Mutating a nanobody against ribosomal protein bL27

The target is large ribosomal subunit protein bL27: MAHKKGQGASRNGRDSESKRLGLKVGAGQRVSTGSILVRQRGTKWHPAVNVGRGKDDTLFALVDGIVVMKKTDRTYVSVIPQA

The starting nanobody, numbered sequentially along its chain, is: QVQLQESGGGLVQAGGSLRLSCAASGSVTSNMIFDWDRQAPGKQRELVATITYEGYTFYADSVKGRFTISRDNAKNTVYLQMNSLKPEDTAVYYCNAFDYLNQDDIEEYWGQGTQVTVSS

Predicted complex (target, then binder):
Amino acid sequence: MAHKKGQGASRNGRDSESKRLGLKVGAGQRVSTGSILVRQRGTKWHPAVNVGRGKDDTLFALVDGIVVMKKTDRTYVSVIPQA
Amino acid sequence: QVQLQESGGGLVQAGGSLRLSCAASGSVTSNMIFDWDRQAPGKQRELVATITYEGYTFYADSVKGRFTISRDNAKNTVYLQMNSLKPEDTAVYYCNAFDYLNQDDIEEYWGQGTQVTVSS
Repeated sequence: MAHKKGQGASRNGRDSESKRLGLKVGAGQRVSTGSILVRQRGTKWHPAVNVGRGKDDTLFALVDGIVVMKKTDRTYVSVIPQA
Repeated sequence: QVQLQESGGGLVQAGGSLRLSCAASGSVTSNMIFDWDRQAPGKQRELVATITYEGYTFYADSVKGRFTISRDNAKNTVYLQMNSLKPEDTAVYYCNAFDYLNQDDIEEYWGQGTQVTVSS
């Protein structure tokens, strides 16, 4: 039952392993299919165009493309394919 | 610059339909994403639907299955077909657009809005 211990994460962002939640990409960043865009518990960030949501509310890219974000009453994350 | 003009709003009974139009003029490019947003009195503006030049779409949960966004790239016009309207859909509907590839200066363009009122 080896625990991955928090040795690597907290030094840079003050995050522990269980607190590595949050946005993993920026607007304008190129990503590939399957890239994790947001790790979250609950829906602080919402999926829009070409973004999937896993059972744990993780958002991930459904296609290769450019990350686009829009903020209204919620923050939506999309991925737009490029030719 | 891009100018956006919404039309098609009005008063309709619950269960009815309306089709909104957003005519875009000026320097419209194929990199522009078009959204319909709405704002009811006393509430924050919310995203209703999104369409890309390529035809990828997104709908807020509250309108999924009832609203359809589409675009005619030859006319630079975006539409929102609103069916099965409910009083909760009453709001000012705004068309907006932005070019997601302009990394140096991302500008959003907004129309003036069109009122949709759904009576019970």

All structures and binding outcomes here are computational estimates, and none has been measured.

The first mutant carries F58Y, and the model reports impaired binding compared with the starting template. Phe58, in the binder's CDR2, rests against target Ala48, Val49 and Tyr76. Tyrosine adds only a hydroxyl, which may be hard to accommodate in this arrangement, but the mutant yields no reliable structure to check. The template stays.

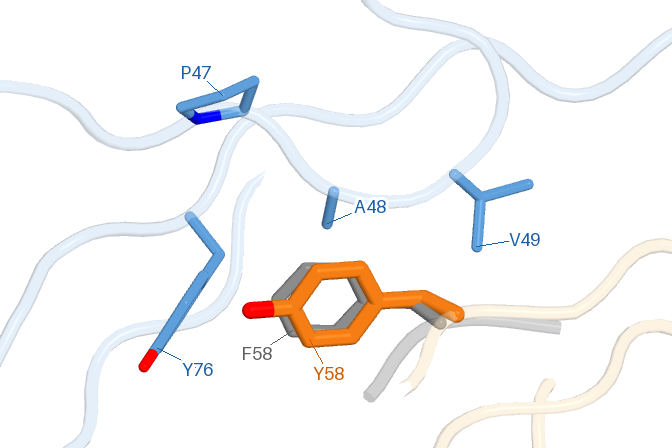
F58Y, with the old side chain gray, the new one orange, and target Pro47, Ala48, Val49 and Tyr76 blue. These views use one predicted model apiece and draw its polar contacts as dashes; the text counts only contacts that most of the models share.

With D35A, F58V and N96Q, predicted binding goes down sharply. In the template, binder Asp35 forms a salt bridge with target Lys70, and binder Asn96 hydrogen-bonds to the same lysine. Alanine removes the charge, glutamine lengthens the amide's reach, and valine offers less surface than the ring it replaces. Any of these could matter, and the mutant cannot be placed with confidence.

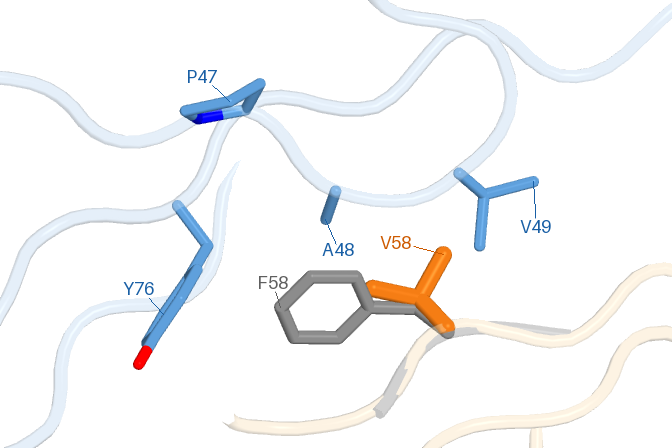
F58V, overlaid on the template's pose, near target Pro47, Ala48, Val49 and Tyr76.

As for I33T with L101T, the binder is expected to bind far worse. Its CDR1 residue Ile33 lies against target Val68 and Ile80, while Leu101 in CDR3 only grazes target Gln82. A smaller, polar residue on that hydrophobic pair seems the likelier problem, though no dependable complex emerges.

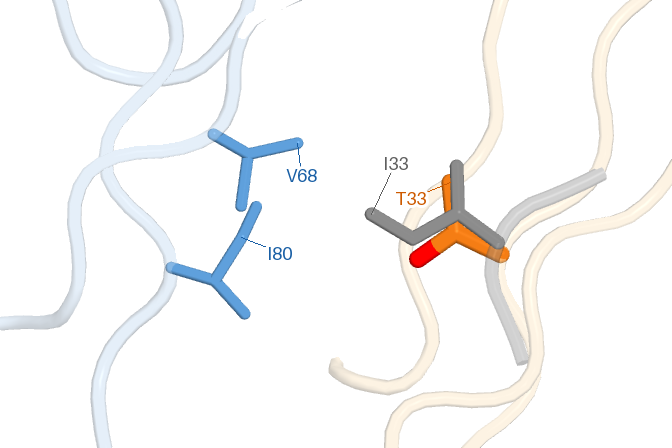
I33T, overlaid on the template's pose, near target Val68 and Ile80.

Carrying F98W, the binder forms a predicted interaction stronger than the template's. Phe98 in CDR3 touches target Val68, and the larger tryptophan keeps that contact while reaching target Lys70. An indole offers a broad face to the hydrocarbon stem of a lysine, which plausibly explains the gain. Binder Gln103 also picks up target Gly28. This mutant becomes the template.

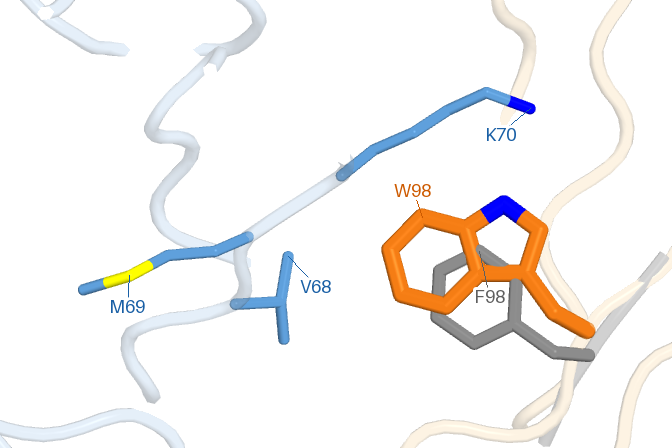
F98W beside target Val68, Met69 and Lys70.

For E54L with Q103G, the model gives greatly impaired binding. Glu54 in CDR2 has no steady partner, whereas Gln103 in CDR3 sits against target Ala27 and Gly28. Glycine removes that side chain and may loosen the loop, but the mutant's placement is too uncertain to confirm it.

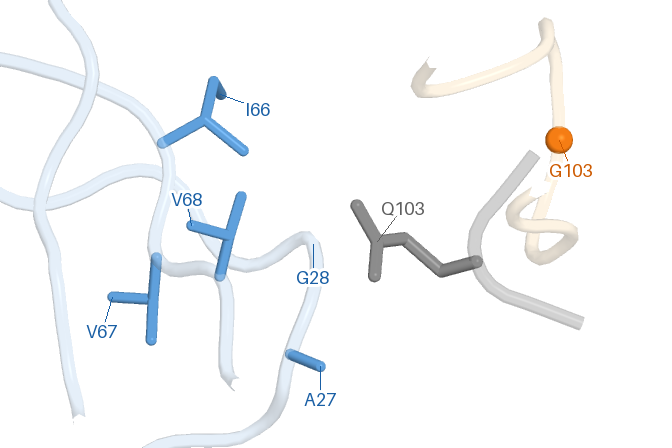
Q103G, overlaid on the template's pose, near target Ala27, Gly28, Ile66 and Val68.

With Y56T, F58I and Q103T, computed binding falls steeply. In the template, binder Tyr56 covers target Val49 and Pro81, binder Phe58 covers target Ala48, Val49 and Tyr76, and binder Gln103 meets target Ala27 and Gly28. Shorter, branched side chains probably cannot span these surfaces, and no trustworthy pose results.

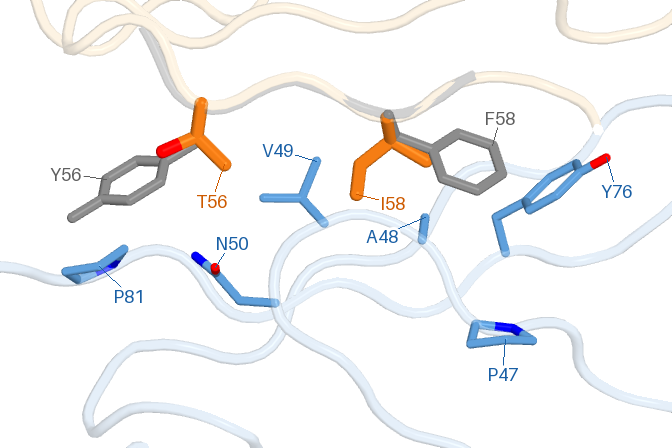
F58I and Y56T, overlaid on the template's pose, near target Ala48, Val49, Tyr76 and Pro81.

As for E54L with I106Y, the binder ends up binding better in the model. Neither position, in CDR2 and CDR3 respectively, touches the target steadily before or after, and binder Tyr56 loses target Val49, so the contacts do not explain the gain. Both mutations join the template. Since leucine is acceptable here, Q103G looks the likelier cause of the earlier pair's drop.

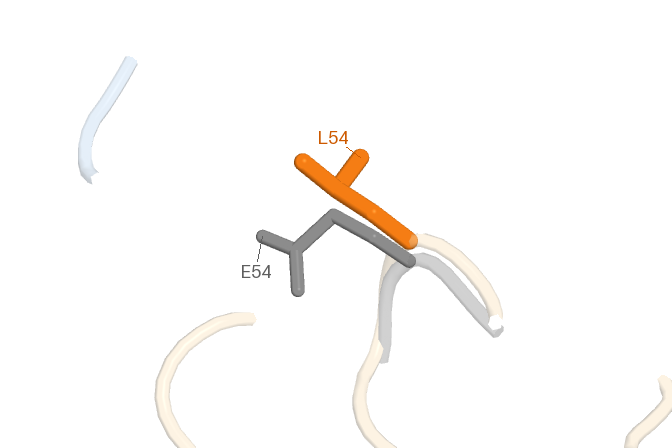
E54L, with no target residue close enough to draw.

Carrying I33T and D35N, the binder makes a much weaker predicted interaction than the template. Binder Ile33 now leans on target Ile80, and binder Asp35 still pairs with target Lys70. Threonine gives up hydrophobic surface, and asparagine keeps aspartate's shape without its charge. Either loss could count, and there is no reliable structure to consult.

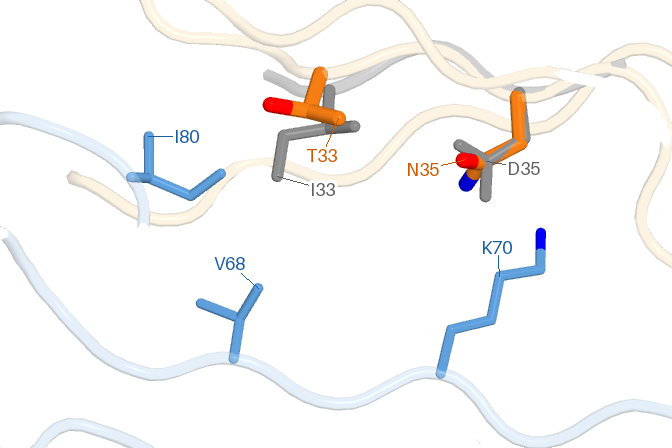
I33T and D35N, overlaid on the template's pose, near target Val68, Lys70 and Ile80.

For F58Y on the updated template, the model reports severely impaired binding. Binder Phe58 still sits among target Ala48, Val49 and Tyr76, and the tyrosine version again finds no convincing pose. The mutations adopted so far apparently make no room for the hydroxyl.

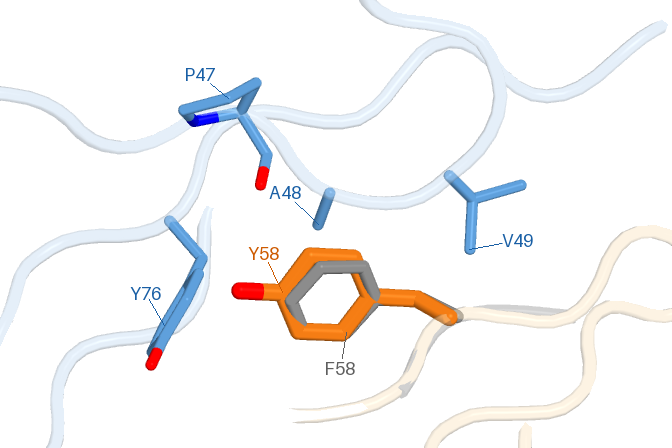
F58Y, overlaid on the template's pose, near target Pro47, Ala48, Val49 and Tyr76.

With T52D, F58Y and D104G together, predicted binding goes up. In CDR2, Thr52 only brushes target Val49 and Ile80, whereas Asp52 hydrogen-bonds to target Asn50. Binder Tyr58 leaves target Tyr76, lies along target Pro47, Ala48 and Val49, and hydrogen-bonds to the Pro47 backbone. In CDR3, Gly104 skims target Ala27 and Gly28, where the aspartate has no steady contact.

The whole binder shifts. Its Leu47 gains a backbone hydrogen bond to target Tyr76, its Tyr53 reaches target Ile80, and its Arg45 bonds differently to target Asp73. Target Lys70 loses its packing with binder Asp35 and its salt bridge with binder Asp37. The companion mutations may allow a pose that satisfies the new hydroxyl, but no single change can take the credit. All three enter the template.

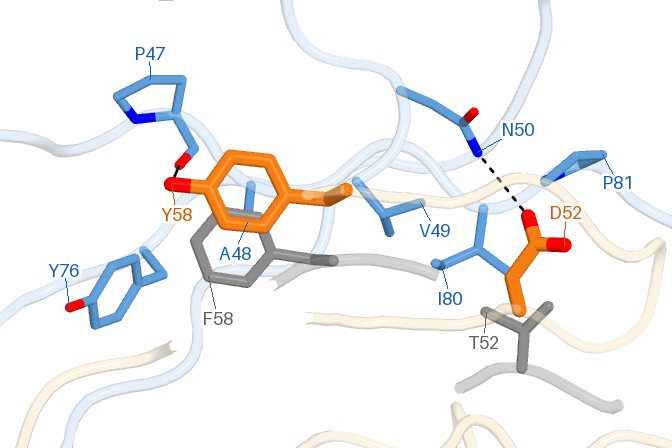
F58Y and T52D beside target Pro47, Ala48, Val49, Asn50 and Tyr76.

As for T50F with W98V, the binder is predicted to bind much worse. Thr50 in CDR2 touches target Val49, and Trp98 in CDR3 spans target Val68, Lys70 and Ile80. Phenylalanine may crowd the first site while valine underfills the second, though the mutant's pose remains unresolved.

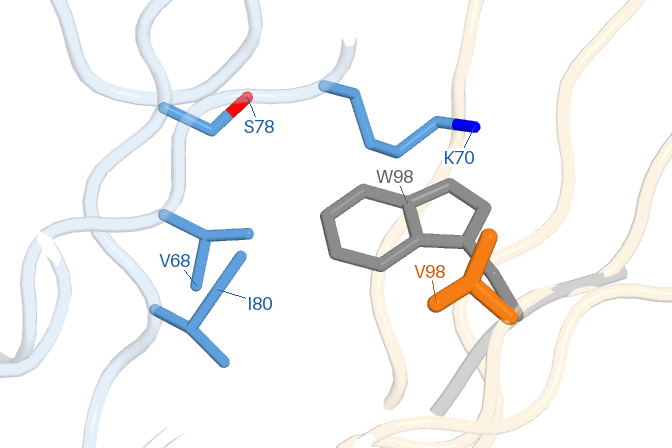
W98V, overlaid on the template's pose, near target Val68, Lys70, Ser78 and Ile80.

Carrying T57L, Y58V and Y100W, the binder has a far weaker modelled interaction. Binder Thr57 hardly meets target Val49, but valine in place of binder Tyr58 cannot keep the hydrogen bond to target Pro47. Tryptophan may also be too bulky where binder Tyr100 fits against target Ile66 and Val68. No dependable structure separates these possibilities.

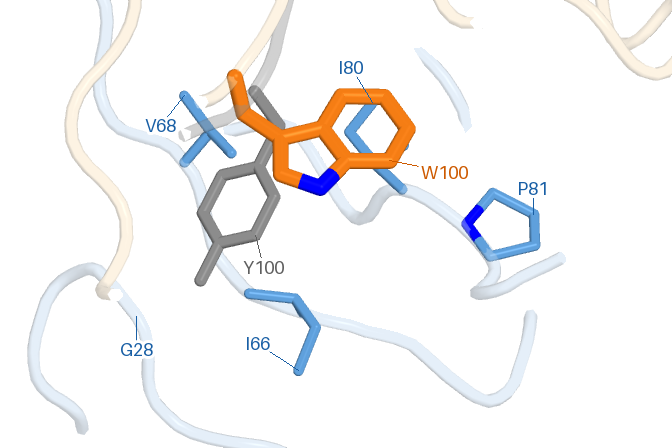
Y100W, overlaid on the template's pose, near target Gly28, Ile66, Val68 and Ile80.

For D52A, Y56F and T57V, the model gives strongly impaired binding. Binder Ala52 touches target Ile80 instead of hydrogen-bonding to Asn50. Binder Phe56 keeps target Asn50 and Pro81 but trades Val63 for Val49, while binder position 57 stays marginal. The binder's Asp37 salt bridge returns as its Leu47 bond to target Tyr76 disappears, suggesting that polar groups in CDR2 help hold the newer arrangement.

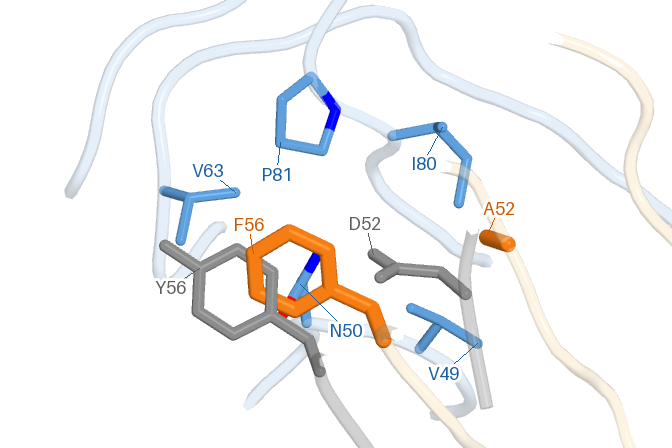
Y56F and D52A beside target Val49, Asn50, Val63, Ile80 and Pro81.

With L54F, Y56G and Y100F, expected binding drops a long way. Binder Phe54 extends the leucine's contact with target Pro81 to Gln82 and Ala83, and binder Phe100 adds target Ile80 to Ile66 and Val68. Glycine, however, removes the ring covering target Asn50, Val63 and Pro81, and the pose shifts. That missing ring may outweigh the added contacts.

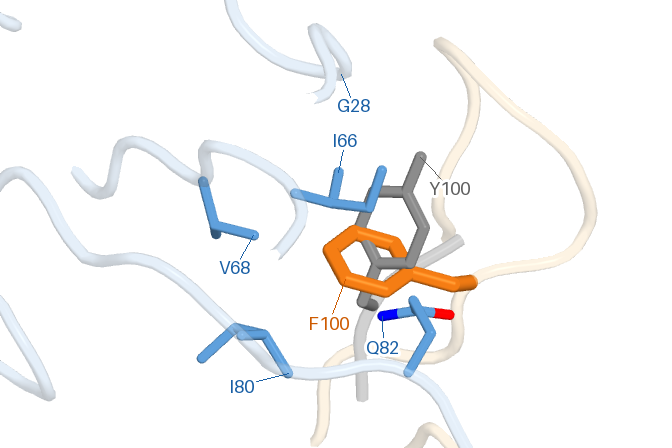
Y100F beside target Gly28, Ile66, Val68, Ile80 and Gln82.

As for F34Y, the binder ends up binding worse in the prediction. Neither residue at this CDR1 position contacts the target steadily, so the interface offers no explanation. The hydroxyl might disturb the nanobody's own packing.

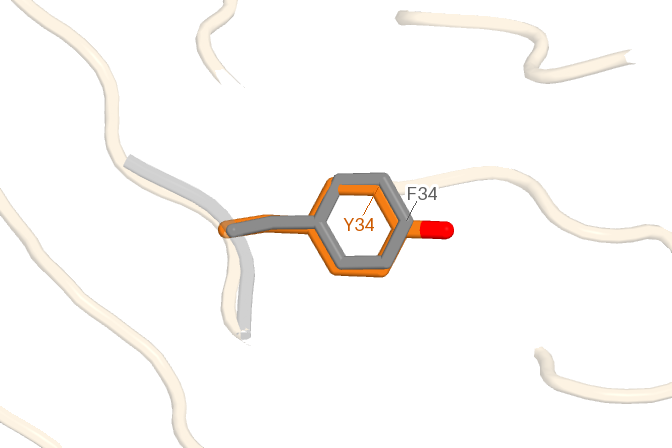
F34Y, with no target residue close enough to draw.

Carrying Y53F and Y56S, the binder forms a much weaker computed interaction. Binder Tyr53 lies on target Ile80 and Pro81 and hydrogen-bonds to the backbone of Pro81 and Ala83. Phenylalanine still packs there but makes neither bond. Binder Ser56 only grazes target Val49 and Asn50, giving up the tyrosine's broad contact. Both losses plausibly contribute.

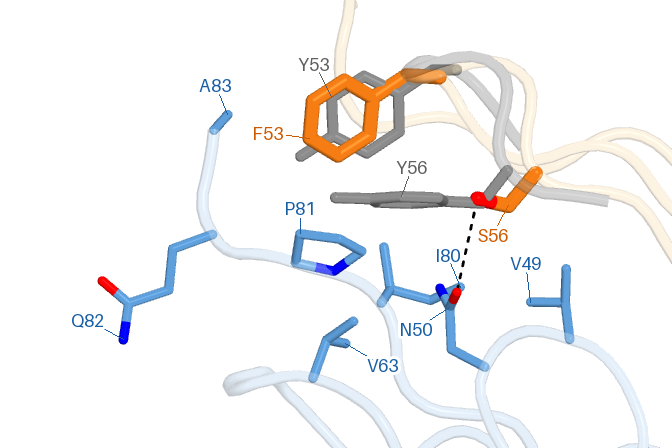
Y53F and Y56S beside target Asn50, Val63, Ile80, Pro81 and Ala83.

For Y53H with G104E, the model again reports heavily impaired binding. Binder His53 keeps the packing and backbone bond at target Pro81 but loses Ile80 and Ala83, perhaps because it is shorter. Binder Glu104 gives up the light touch on target Ala27 and Gly28. Binder Tyr58 also loses its bond to target Pro47, so the effects spread beyond the mutated sites.

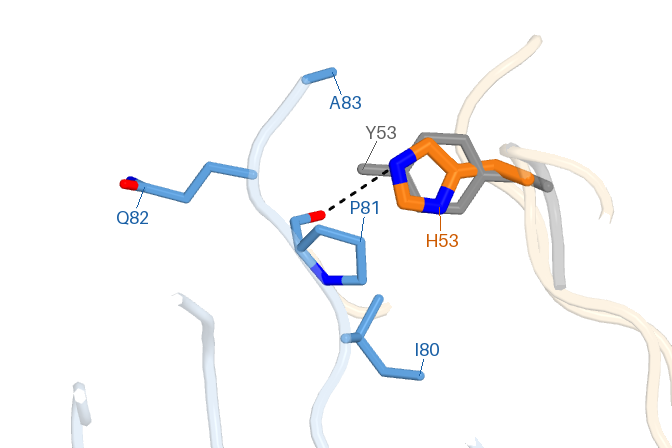
Y53H beside target Ile80, Pro81, Gln82 and Ala83.

With D52S, W98R and D105T, predicted binding stays about level. Binder Ser52 swaps the bond to target Asn50 for contact with Ile80, and binder position 105 still has no steady partner. Binder Arg98 loses target Val68 and Ile80 and brings a like charge against Lys70, but hydrogen-bonds to the target's Met69 backbone. The pose shifts, and binder Asp35 and Asp37 regain their lost contacts with the lysine, possibly offsetting the repulsion. The template is kept.

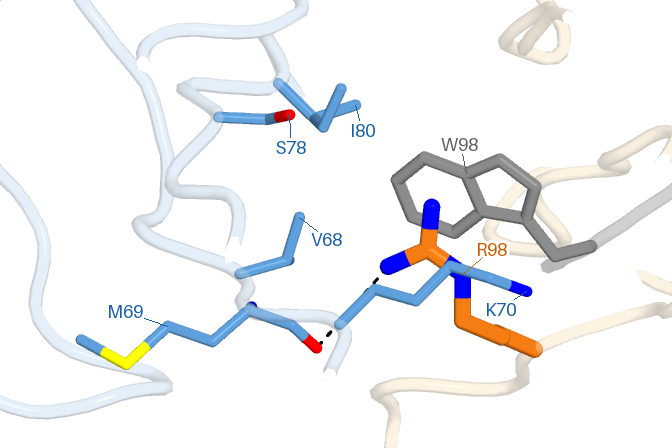
W98R beside target Val68, Met69, Lys70, Ser78 and Ile80.

As for E108D, the binder is expected to bind far worse. Glu108 in CDR3 forms a salt bridge with target Lys70, while aspartate makes no steady contact. The charge is the same and the side chain is one methylene shorter, so reach appears to be what matters.

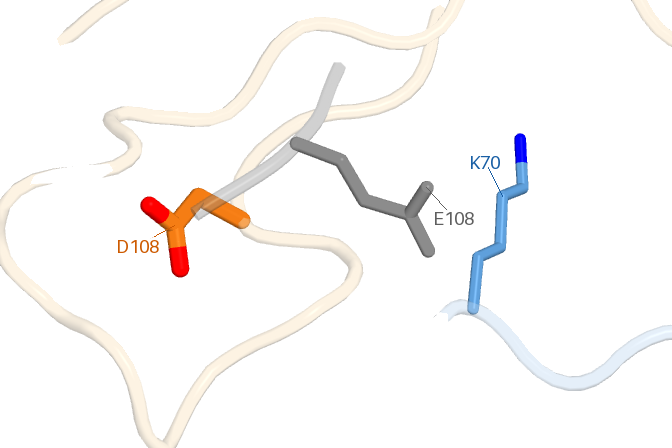
E108D beside target Lys70.

The best design carries T52D, E54L, F58Y, W98 in place of the original phenylalanine (F98W), D104G and I106Y. Its interface is modelled with confidence, and it is predicted to bind far better than the starting nanobody.

Its sequence is: QVQLQESGGGLVQAGGSLRLSCAASGSVTSNMIFDWDRQAPGKQRELVATIDYLGYTYYADSVKGRFTISRDNAKNTVYLQMNSLKPEDTAVYYCNAWDYLNQGDYEEYWGQGTQVTVSS

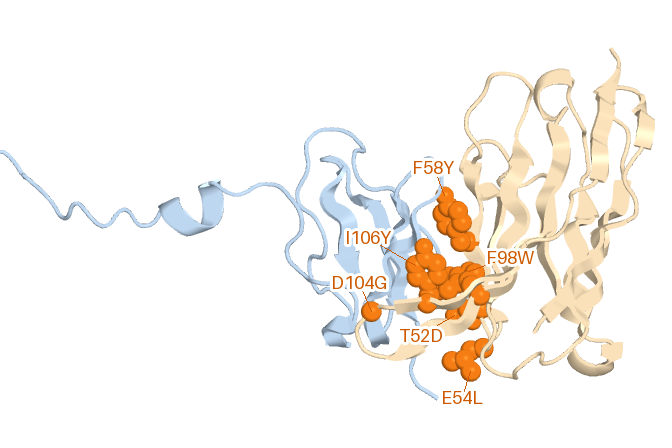
The final complex, with the target pale blue, the binder pale orange, and side chains that differ from the start as orange spheres.

The predictions favor a binder that surrounds target Lys70 with long or broad side chains. Binder Glu108 supplies an acid that reaches it, Asn96 a hydrogen bond, and Trp98 an aromatic face. In the final complex, binder Tyr106 also covers target Val68 and Lys70 and bonds to the Lys71 backbone. Nearby, binder Ile33 and Tyr100 cover the hydrophobic patch of target Ile66, Val68 and Ile80.

In CDR2, the predictions favor tyrosines at 53, 56 and 58, which cover the target loops around Val49 and Pro81, with binder Tyr53 and Tyr58 also bonding to backbone. Tyr58 is favored only in the company of T52D and D104G. The binder's framework residues 44 to 47 add contacts with target Asp73, Arg74 and Tyr76, though no mutation tests them.

The predictions disfavor shortening binder Glu108 or adding a hydroxyl to binder Phe34. Combinations that shrink the interface aromatics, make binder Ile33 polar or neutralize binder Asp35 also fare badly, although individual blame is uncertain. At binder position 98, arginine is tolerated in one combination, so a large side chain may matter more there than a ring.